A cysteine, the second of a closely spaced pair, lies in a helix at this site on the alkyl hydroperoxide reductase AhpD from Corynebacterium. The site also takes in acidic residues on helices and a loop-rich stretch bearing arginines and a leucine.

The target sequence was: MENPKLRDLKQRIPHYAKSQQRNLEVLLNSSVLTPQQKWGCLLVSAALSKNAYLLKTIDAQSQKFLSDTAKEAALACIATMTLNNCGFRAKHWLGTDFEDVRFGLRNTVDLKPGISQADYEVWAIAASAINGCEQCIQAHSQTGQDEGLKIEQLWEAVKIASVISSLAQILHVHEVIDN

The starting design, a 71-residue minibinder, was: DDERTLRRIQRLAMSGAADAALDGDEEALAREDELPPEIRAFLRFARRTGPVVSGRPAARRAFEAFLEARQ

This is the structural model for those sequences.
């Protein structure tokens, strides 16, 4: 059953973003990803897109699809991937002089998350797409495939990241300009 | 196989997870117990030998040293 907050959000999508409303509906009804993969991906994407209204809405709807363990892993993914995406994007841009520099920042979730490795990689791909790290997204894609994910499932994570980041921006713009 | 193992090591090297494991962080060691045996063997080797395992190039070099020592 659709949460009232999600229904209200869909009604608030401005007319000039109607394609993104349709894209959201398609993704919400898609079975390409499992419910945990999809809703963890939506939650991670909403958090990283930094729109409070969108995040609250997605969080509320996700509660029936994410176990407590899965939600904790998704929140850890947000923190961990933000650090990794920034650090390794910069390390790569700094060039070959930095290849043997120790990263020097620790995390433990990436060793073995508390949920399925495949599910975590789906979420990490979405995070890497939003934060922007070429080598990170490639590494997570490769591990996801080794864990049994198909190319279309990996691409679905990117589609979720793309639509959610777009909606986060236009909902913010609409709130500021049209109110 | 060794190529799959390398890919997983390189994925871990794209984070601070390798550093935590190499430093013997207690939470990292607890999570390590659930990893495939070949990954655990690599991490034990890396703790003994102390290579840099940050990023894909450094991870590849460390893994190549591991393969040589395994032979």
């Amino acid at each position: 059953m659709e949460n009232p907050k999600l229904r209200d959000l869909k009604q608030r999508i401005p007319h000039y973003a109607k394609s993104q409303q349709r894209n959201l509906e398609v993704l919400l009804n898609s079975s390409v990803l499992t419910p945990q993969q999809k809703w963890g991906c939506l939650l991670v994407s909403a958090a990283l897109s930094k729109n409070a209204y969108l995040l609250k809405t997605i969080d509320a709807q996700s509660q029936k699809f994410l176990s407590d363990t899965a939600k904790e892993a998704a929140l850890a993914c947000i923190a961990t991937m933000t650090l990794n995406n920034c650090g390794f994007r910069a390390k790569h841009w700094l060039g070959t002089d930095f290849e043997d520099v120790r990263f020097g920042l620790r995390n433990t979730v990436d060793l073995k998350p508390g949920i399925s490795q495949a599910d975590y990689e789906v979420w990490a791909i979405a995070a890497s797409a939003i934060n922007g790290c070429e080598q990170c997204i490639q590494a997570h894609s490769q591990t996801g495939q080794d864990e049994g994910l198909k190319i279309e499932q990996l691409w679905e994570a990117v589609k979720i990241a793309s639509v959610i980041s777009s909606l986060a921006q236009i909902l913010h713009v609409h709130e500021v300009i049209d109110n | 196989d060794d190529e799959r193992t390398l890919r997983r090591i390189q994925r871990l090297a794209m984070s601070g997870a390798a550093d935590a494991a190499l430093d013997g962080d207690e939470e990292a060691l607890a999570r390590e117990d659930e990893l495939p045996p070949e990954i655990r063997a690599f991490l034990r080797f890396a703790r003994r030998t102390g290579p840099v395992v940050s990023g894909r190039p450094a991870a590849r070099r460390a893994f190549e040293a591991f393969l040589e020592a395994r032979q």

All structures and outcomes here were computed, with no measured affinity behind them. Residue numbers up to 71 belong to the binder, and higher ones to the target.

At the start, binder helix 1 presented arginines to the target's D110, E121, D146 and E147, and set M14 against C136. Helices 2 and 3 followed the target from R102 to K112, while helix 5 reached E99, D100, Q138 and Q142. A script chose the mutations, and each variant was built on and compared with the best design so far.

The first variant was D2→P + R8→G, both in helix 1. D2 had no lasting target contact, whereas R8 hydrogen-bonded to the target's Q117 and formed a salt bridge with E147. The variant was a better predicted binder, and both mutations were carried forward. Neither new residue held a contact, but R4 took over E147, R11 packed on D110 and S15 hydrogen-bonded to it. R11 stopped packing on A139, and L35 on L111. Removing R8 may have relieved crowding among arginines, or proline may have suited the start of the helix; their effects could not be separated.

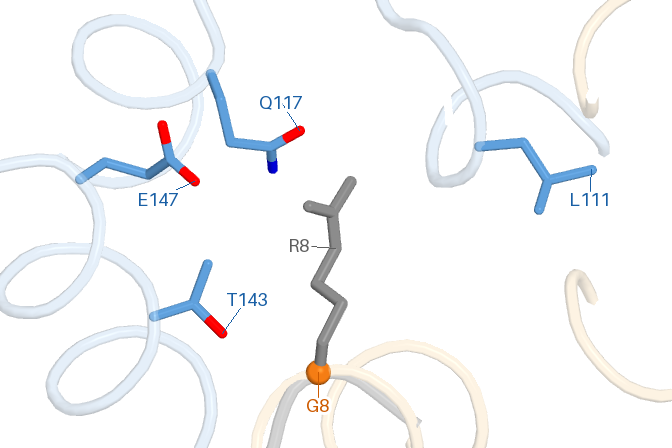
R8→G is shown with the old side chain in gray, the new residue in orange and the target's L111, Q117, T143 and E147 in blue. These views use one predicted model apiece and draw its polar contacts as dashes; only those that persist from model to model count as bonds in the text.

R4→Y replaced the helix 1 arginine that lay against the target's D146, hydrogen-bonded to its backbone and now paired with E147. This gave a poorer predicted binder. Tyrosine kept only the packing on D146, suggesting that this acidic patch favored charge over bulk.

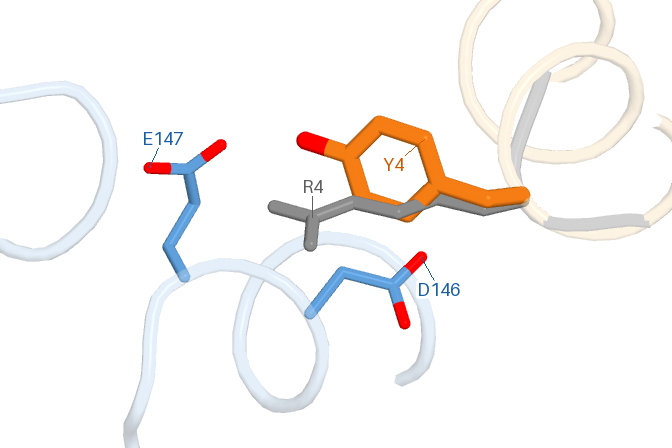
R4→Y is shown with the target's D146 and E147.

In L35→H + E64→D, the loop residue L35 had grazed the target's L111, and E64 in helix 5 had no regular contact. The result was a much poorer predicted binder, with no reliable placement on the target. Such sparse contacts did not explain it, though either mutation might have unsettled the binder's fold.

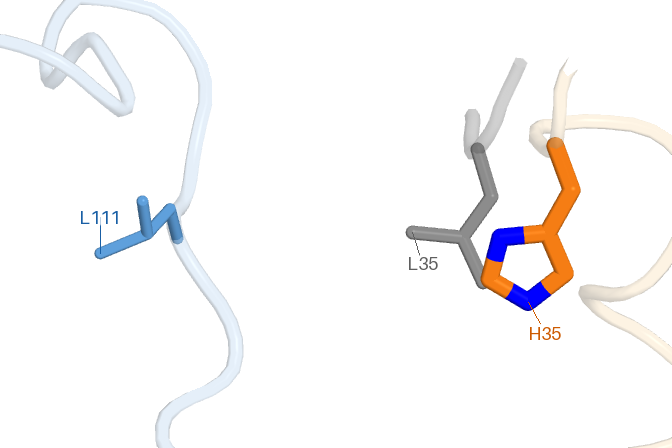
L35→H is shown beside the target's L111.

D19→V + A28→T changed helices 2 and 3. D19 packed and formed a salt bridge with the target's R102 and hydrogen-bonded to the G104 backbone; A28 only brushed T108 and L111. This variant was a far poorer predicted binder, and its position on the target was uncertain. Valine can make neither of aspartate's polar interactions, a plausible cause, although A28→T may have contributed.

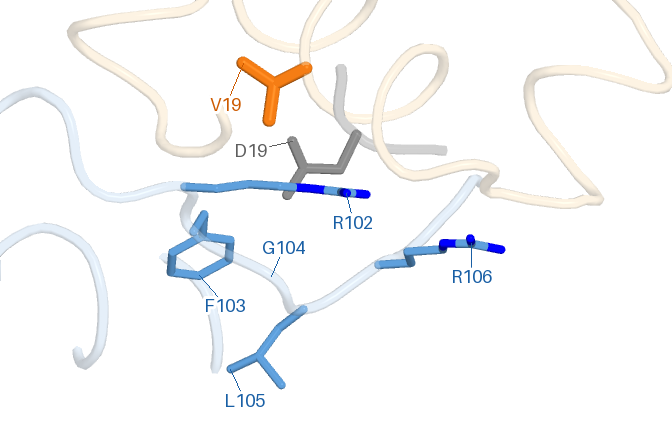
D19→V, overlaid on the earlier design's pose, is shown with target residues R102 to R106.

R7→A shortened a helix 1 side chain that rested on the target's Q142 and formed a salt bridge with D146. On its own, it made a much poorer predicted binder. Alanine scarcely reached D146, R4 lost its backbone hydrogen bond and salt bridge, and R11 no longer packed on D110. R7 probably helped hold the helix where its neighbors could engage.

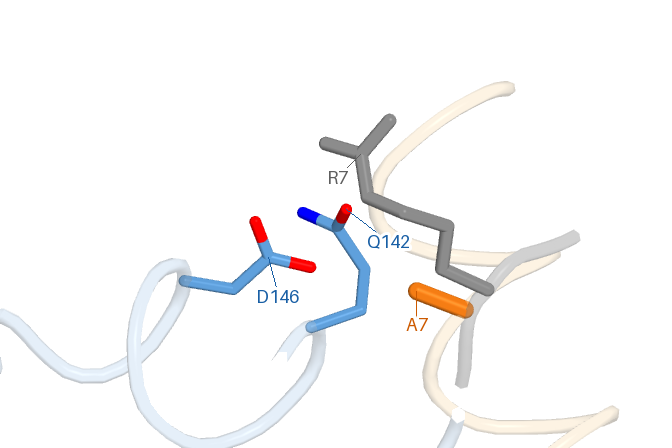
R7→A is shown with the target's Q142 and D146.

M14→I altered the helix 1 residue nestled against the target's F88, Q135 and C136. The variant was a far poorer predicted binder and had no dependable pose. Isoleucine is hydrophobic too, but branches next to the backbone, so the fit likely depended on methionine's reach and flexibility.

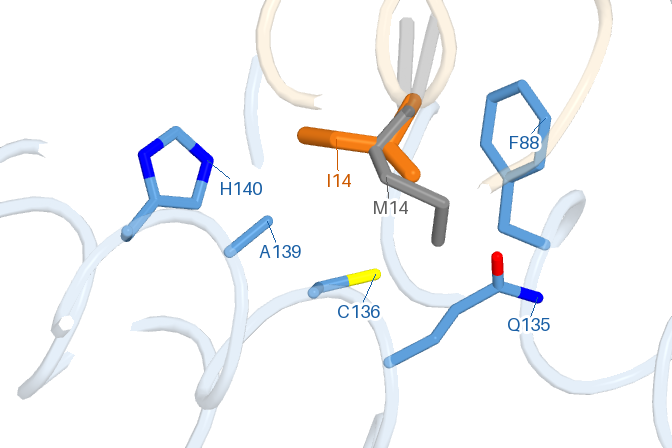
M14→I is shown among the target's F88, Q135, C136, A139 and H140.

R11→G + A28→L paired a helix 1 mutation with another at the lightly touching A28. R11 hydrogen-bonded to the target's D110 backbone, formed a salt bridge with E121 and packed on D110, H140 and T143. A much poorer predicted binder resulted, with no convincing complex. Losing a side chain that linked several parts of the target seemed the likelier cause, though it was not tested alone.

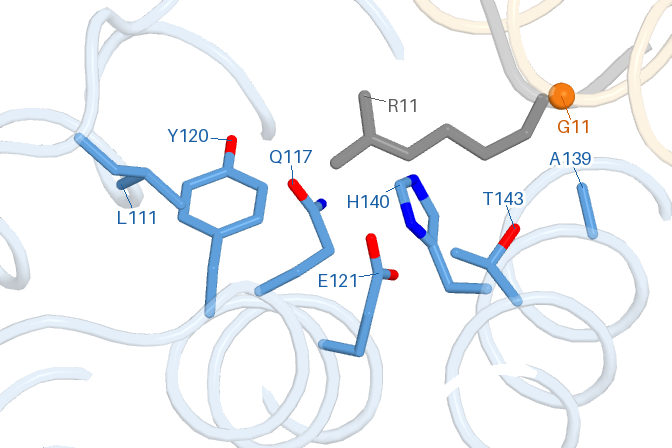
R11→G is shown with target residues including E121, H140 and T143.

R31→E + E34→F both lay in helix 3. R31 packed on the target's T108, L111 and K112 and hydrogen-bonded to the K112 backbone, while E34 packed and formed a salt bridge with K112. Together they yielded a poorer predicted binder. Each new residue merely packed on K112, so the loss of polar bonds and of arginine's broad contact probably counted against the pair.

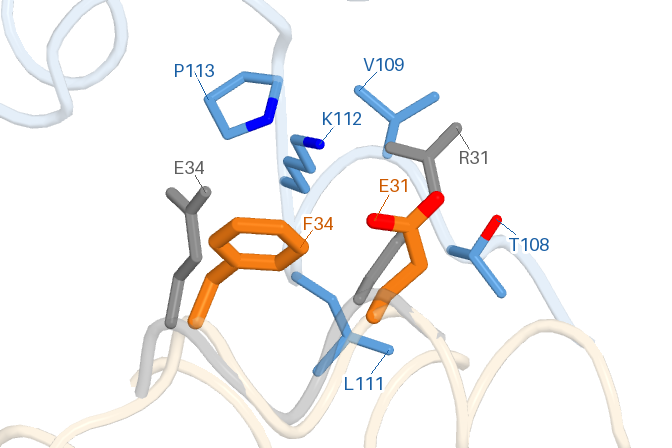
R31→E and E34→F are shown with target residues including T108, L111 and K112.

A17→M + L35→V changed two neighbors of the target's L111: A17 in helix 2 packed on it, and L35 was at the edge of contact. The pair produced a far poorer predicted binder. M17 packed on both T108 and L111, and V35 remained marginal. D19 gained a hydrogen bond to the F103 backbone and V52 packed on R102, but R11 and S15 lost their hydrogen bonds to D110, and R4 its salt bridge. The larger M17 may have nudged helix 1 away, though V35 could share responsibility.

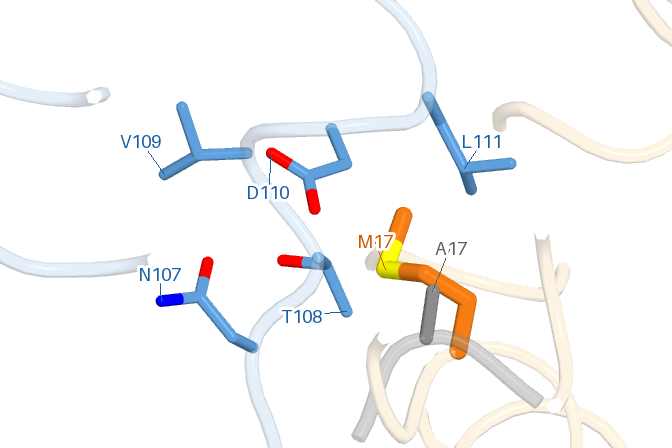
A17→M is shown against target residues N107 to L111.

E34→F was then tried alone, replacing the glutamate paired with the target's K112. It was a much poorer predicted binder than the best design so far and could not be placed with confidence. This pointed to the value of an acid beside the lysine. The milder result with R31→E might mean that E31 partly restored the charge, but no such salt bridge had appeared.

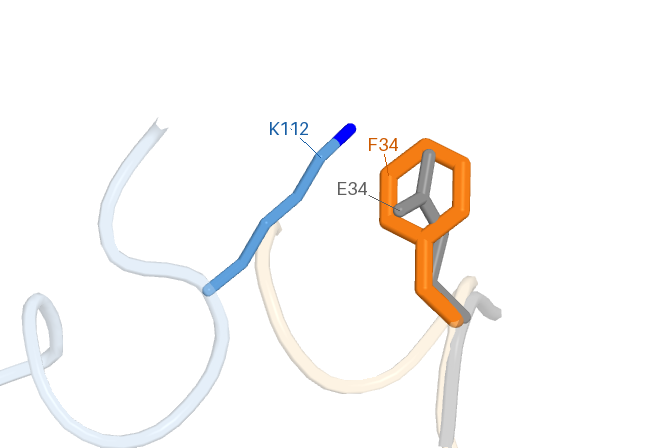
E34→F, overlaid on the earlier design's pose, is shown with the target's K112.

A13→M enlarged a helix 1 residue that made only glancing contact with the target's F88. The outcome was a far poorer predicted binder with no settled pose. The contacts offered little explanation; methionine may have crowded the binder's own packing.

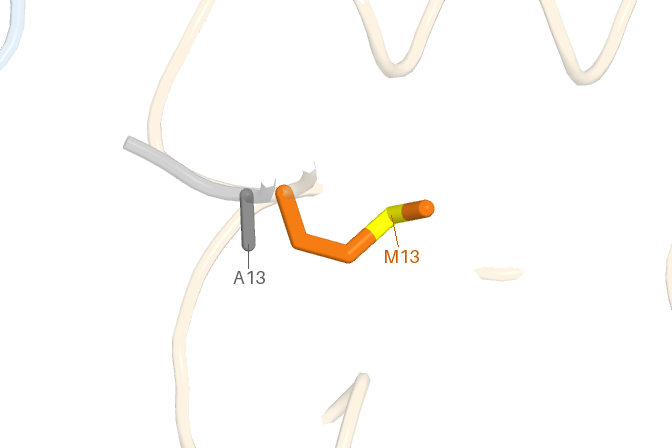
A13→M is shown with no target residue near enough to be drawn.

S15→N changed the loop between helices 1 and 2, where serine packed on the target's D110 and hydrogen-bonded to it. This variant was a much poorer predicted binder. Asparagine kept both interactions, yet R4 lost E147 and R11 lost H140. The extra bulk perhaps shifted helix 1 even while the local hydrogen bond survived.

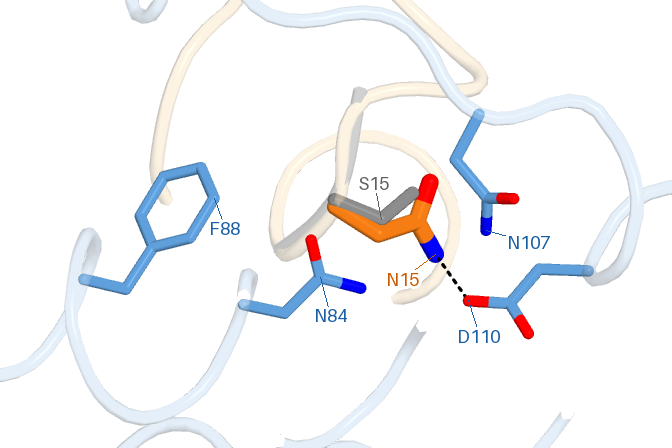
S15→N is shown with the target's N84, F88, N107 and D110.

R11→F + A58→F replaced the arginine spanning the target's D110, E121, H140 and T143, along with a helix 5 alanine that skimmed E99. The combination was a far poorer predicted binder, lacking a trustworthy pose. Phenylalanine, like glycine, offers no charge to E121, which could account for both results at position 11, although each came with a second mutation.

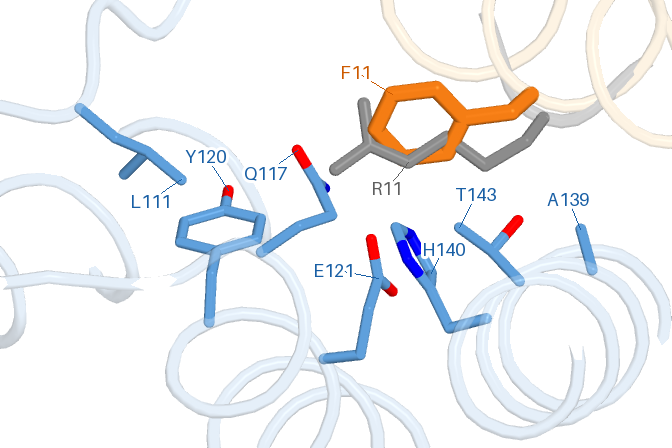
R11→F is shown with target residues including E121, H140 and T143.

R56→H altered a helix 5 arginine that lay on the target's Q135 and hydrogen-bonded to Q138 and Q142. It left a much poorer predicted binder whose placement was unresolved. Histidine can form hydrogen bonds, but was probably too short and rigid to reach these glutamines.

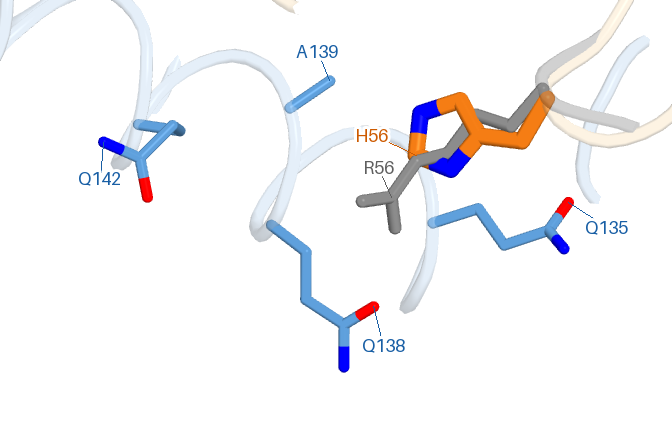
R56→H is shown with the target's Q135, Q138, A139 and Q142.

A28→F + A58→L enlarged two alanines with only faint contacts, A28 to the target's T108 and L111 and A58 to E99. The variant emerged as a far poorer predicted binder, without a credible pose. Every larger residue tried at either position had accompanied a large setback, which hinted at limited room, but none had been tested singly.

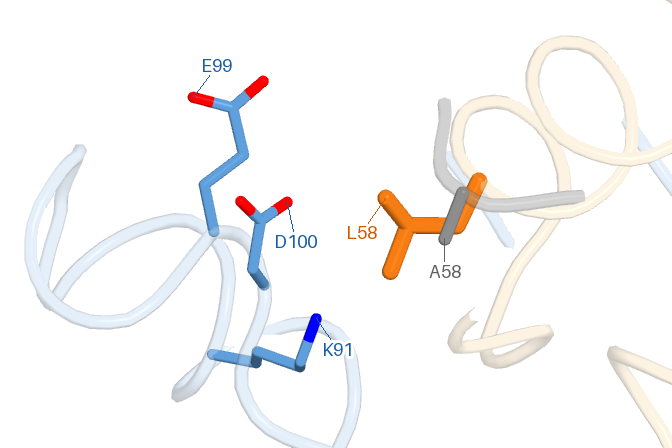
A58→L is shown with the target's K91, E99 and D100.

L12→F put an aromatic ring in helix 1 where leucine had packed on the target's L111. The change made a much poorer predicted binder. Phenylalanine still packed on L111, and D25 gained contact with R106, so the contacts did not account for the decline. The ring may simply have fitted less well.

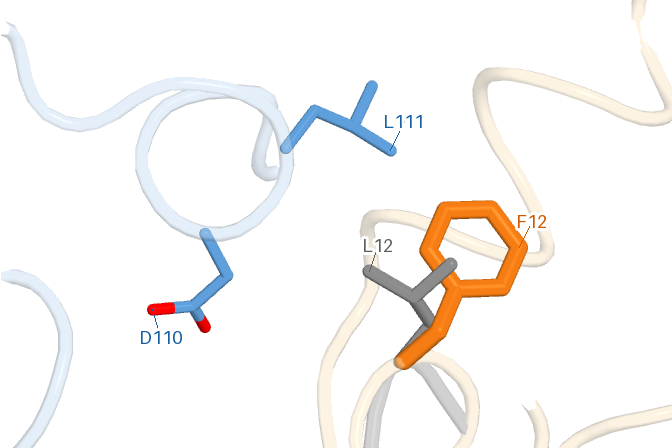
L12→F is shown with the target's D110 and L111.

P51→L + R56→L combined a loop proline that had no persistent target contact with the arginine bound to Q135, Q138 and Q142. This was a poorer predicted binder. L51 stayed out of contact, and L56 retained only the packing on Q135. R11 also lost its hold on D110, and L12 on L111. As with histidine, losing arginine's long polar reach was a likely cost, though the accompanying P51→L left the smaller decline hard to interpret.

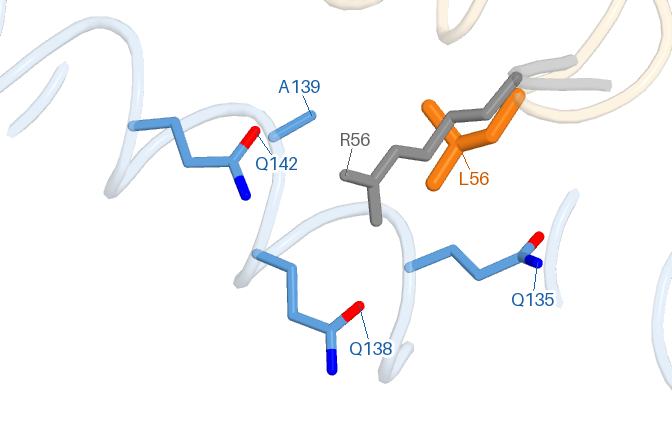
R56→L is shown with the target's Q135, Q138, A139 and Q142.

A20→S added a hydroxyl in helix 2, where alanine had packed on the target's R106. The variant was a better predicted binder and became the best design so far. Serine hydrogen-bonded to the N107 backbone, A17 packed on N107, and E27 formed a salt bridge with R106. In exchange, R11's packing on D110, S15's hydrogen bond to it and D23's packing on R106 were lost. A small polar side chain probably suited this spot because it could satisfy the loop's backbone with little added bulk.

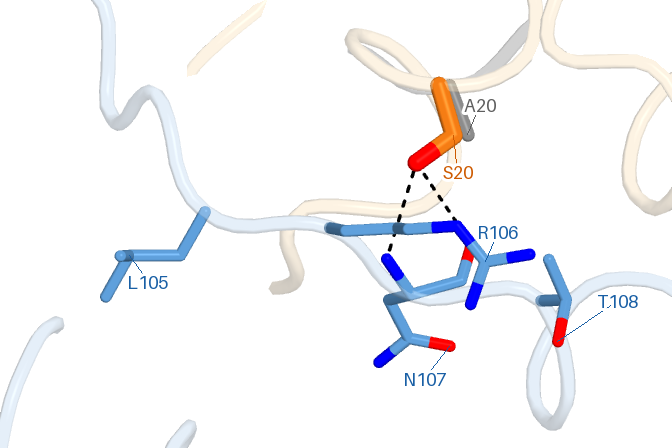
A20→S is shown with the target's L105, R106, N107 and T108.

The best design overall carried D2→P + R8→G + A20→S. It was a far better predicted binder than the starting design, and its interface was modelled with confidence.

Its sequence was: DPERTLRGIQRLAMSGAADSALDGDEEALAREDELPPEIRAFLRFARRTGPVVSGRPAARRAFEAFLEARQ

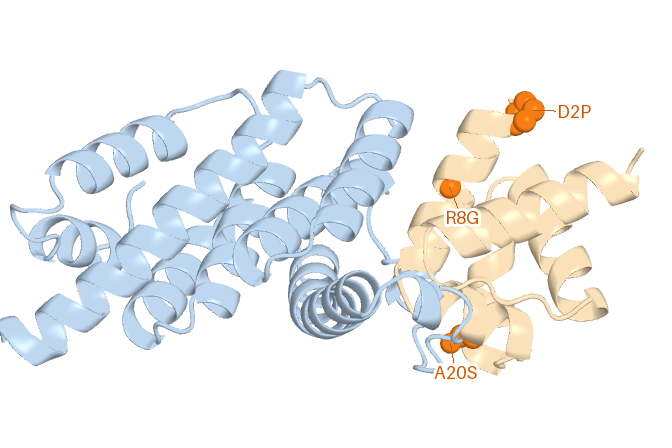
The whole final complex is shown with the target in pale blue, the binder in pale orange and the side chains that differ from the start as orange spheres.

Against the target's helices, the predictions favored long, positively charged side chains: R4 and R7 at D146 and E147, and R56 at Q138. R11, linking D110 and E121, also looked important, though it was only changed in pairs. Not every salt bridge was needed, since R8 could go, alongside D2→P, with R4 covering E147. The hydrophobic contacts favored slender methionine at 14 against F88 and C136, and leucine at 12 against L111.

Along the target's loops, the predictions favored acids facing basic residues, most clearly E34 at K112. D19 and D23 at R102, and D25 and E27 at R106, followed that pattern on less direct evidence, and R31 lay across T108, L111 and K112. Small hydroxyl side chains suited position 15 beside D110 and position 20 at the N107 backbone.

The predictions disfavored trading the charged anchors for neutral or aromatic residues, branching at 14, and added bulk at 12, 13 and 15. Paired mutations suggested, less firmly, keeping alanine at 17, 28 and 58 and leucine at 35, even where these residues hardly met the target.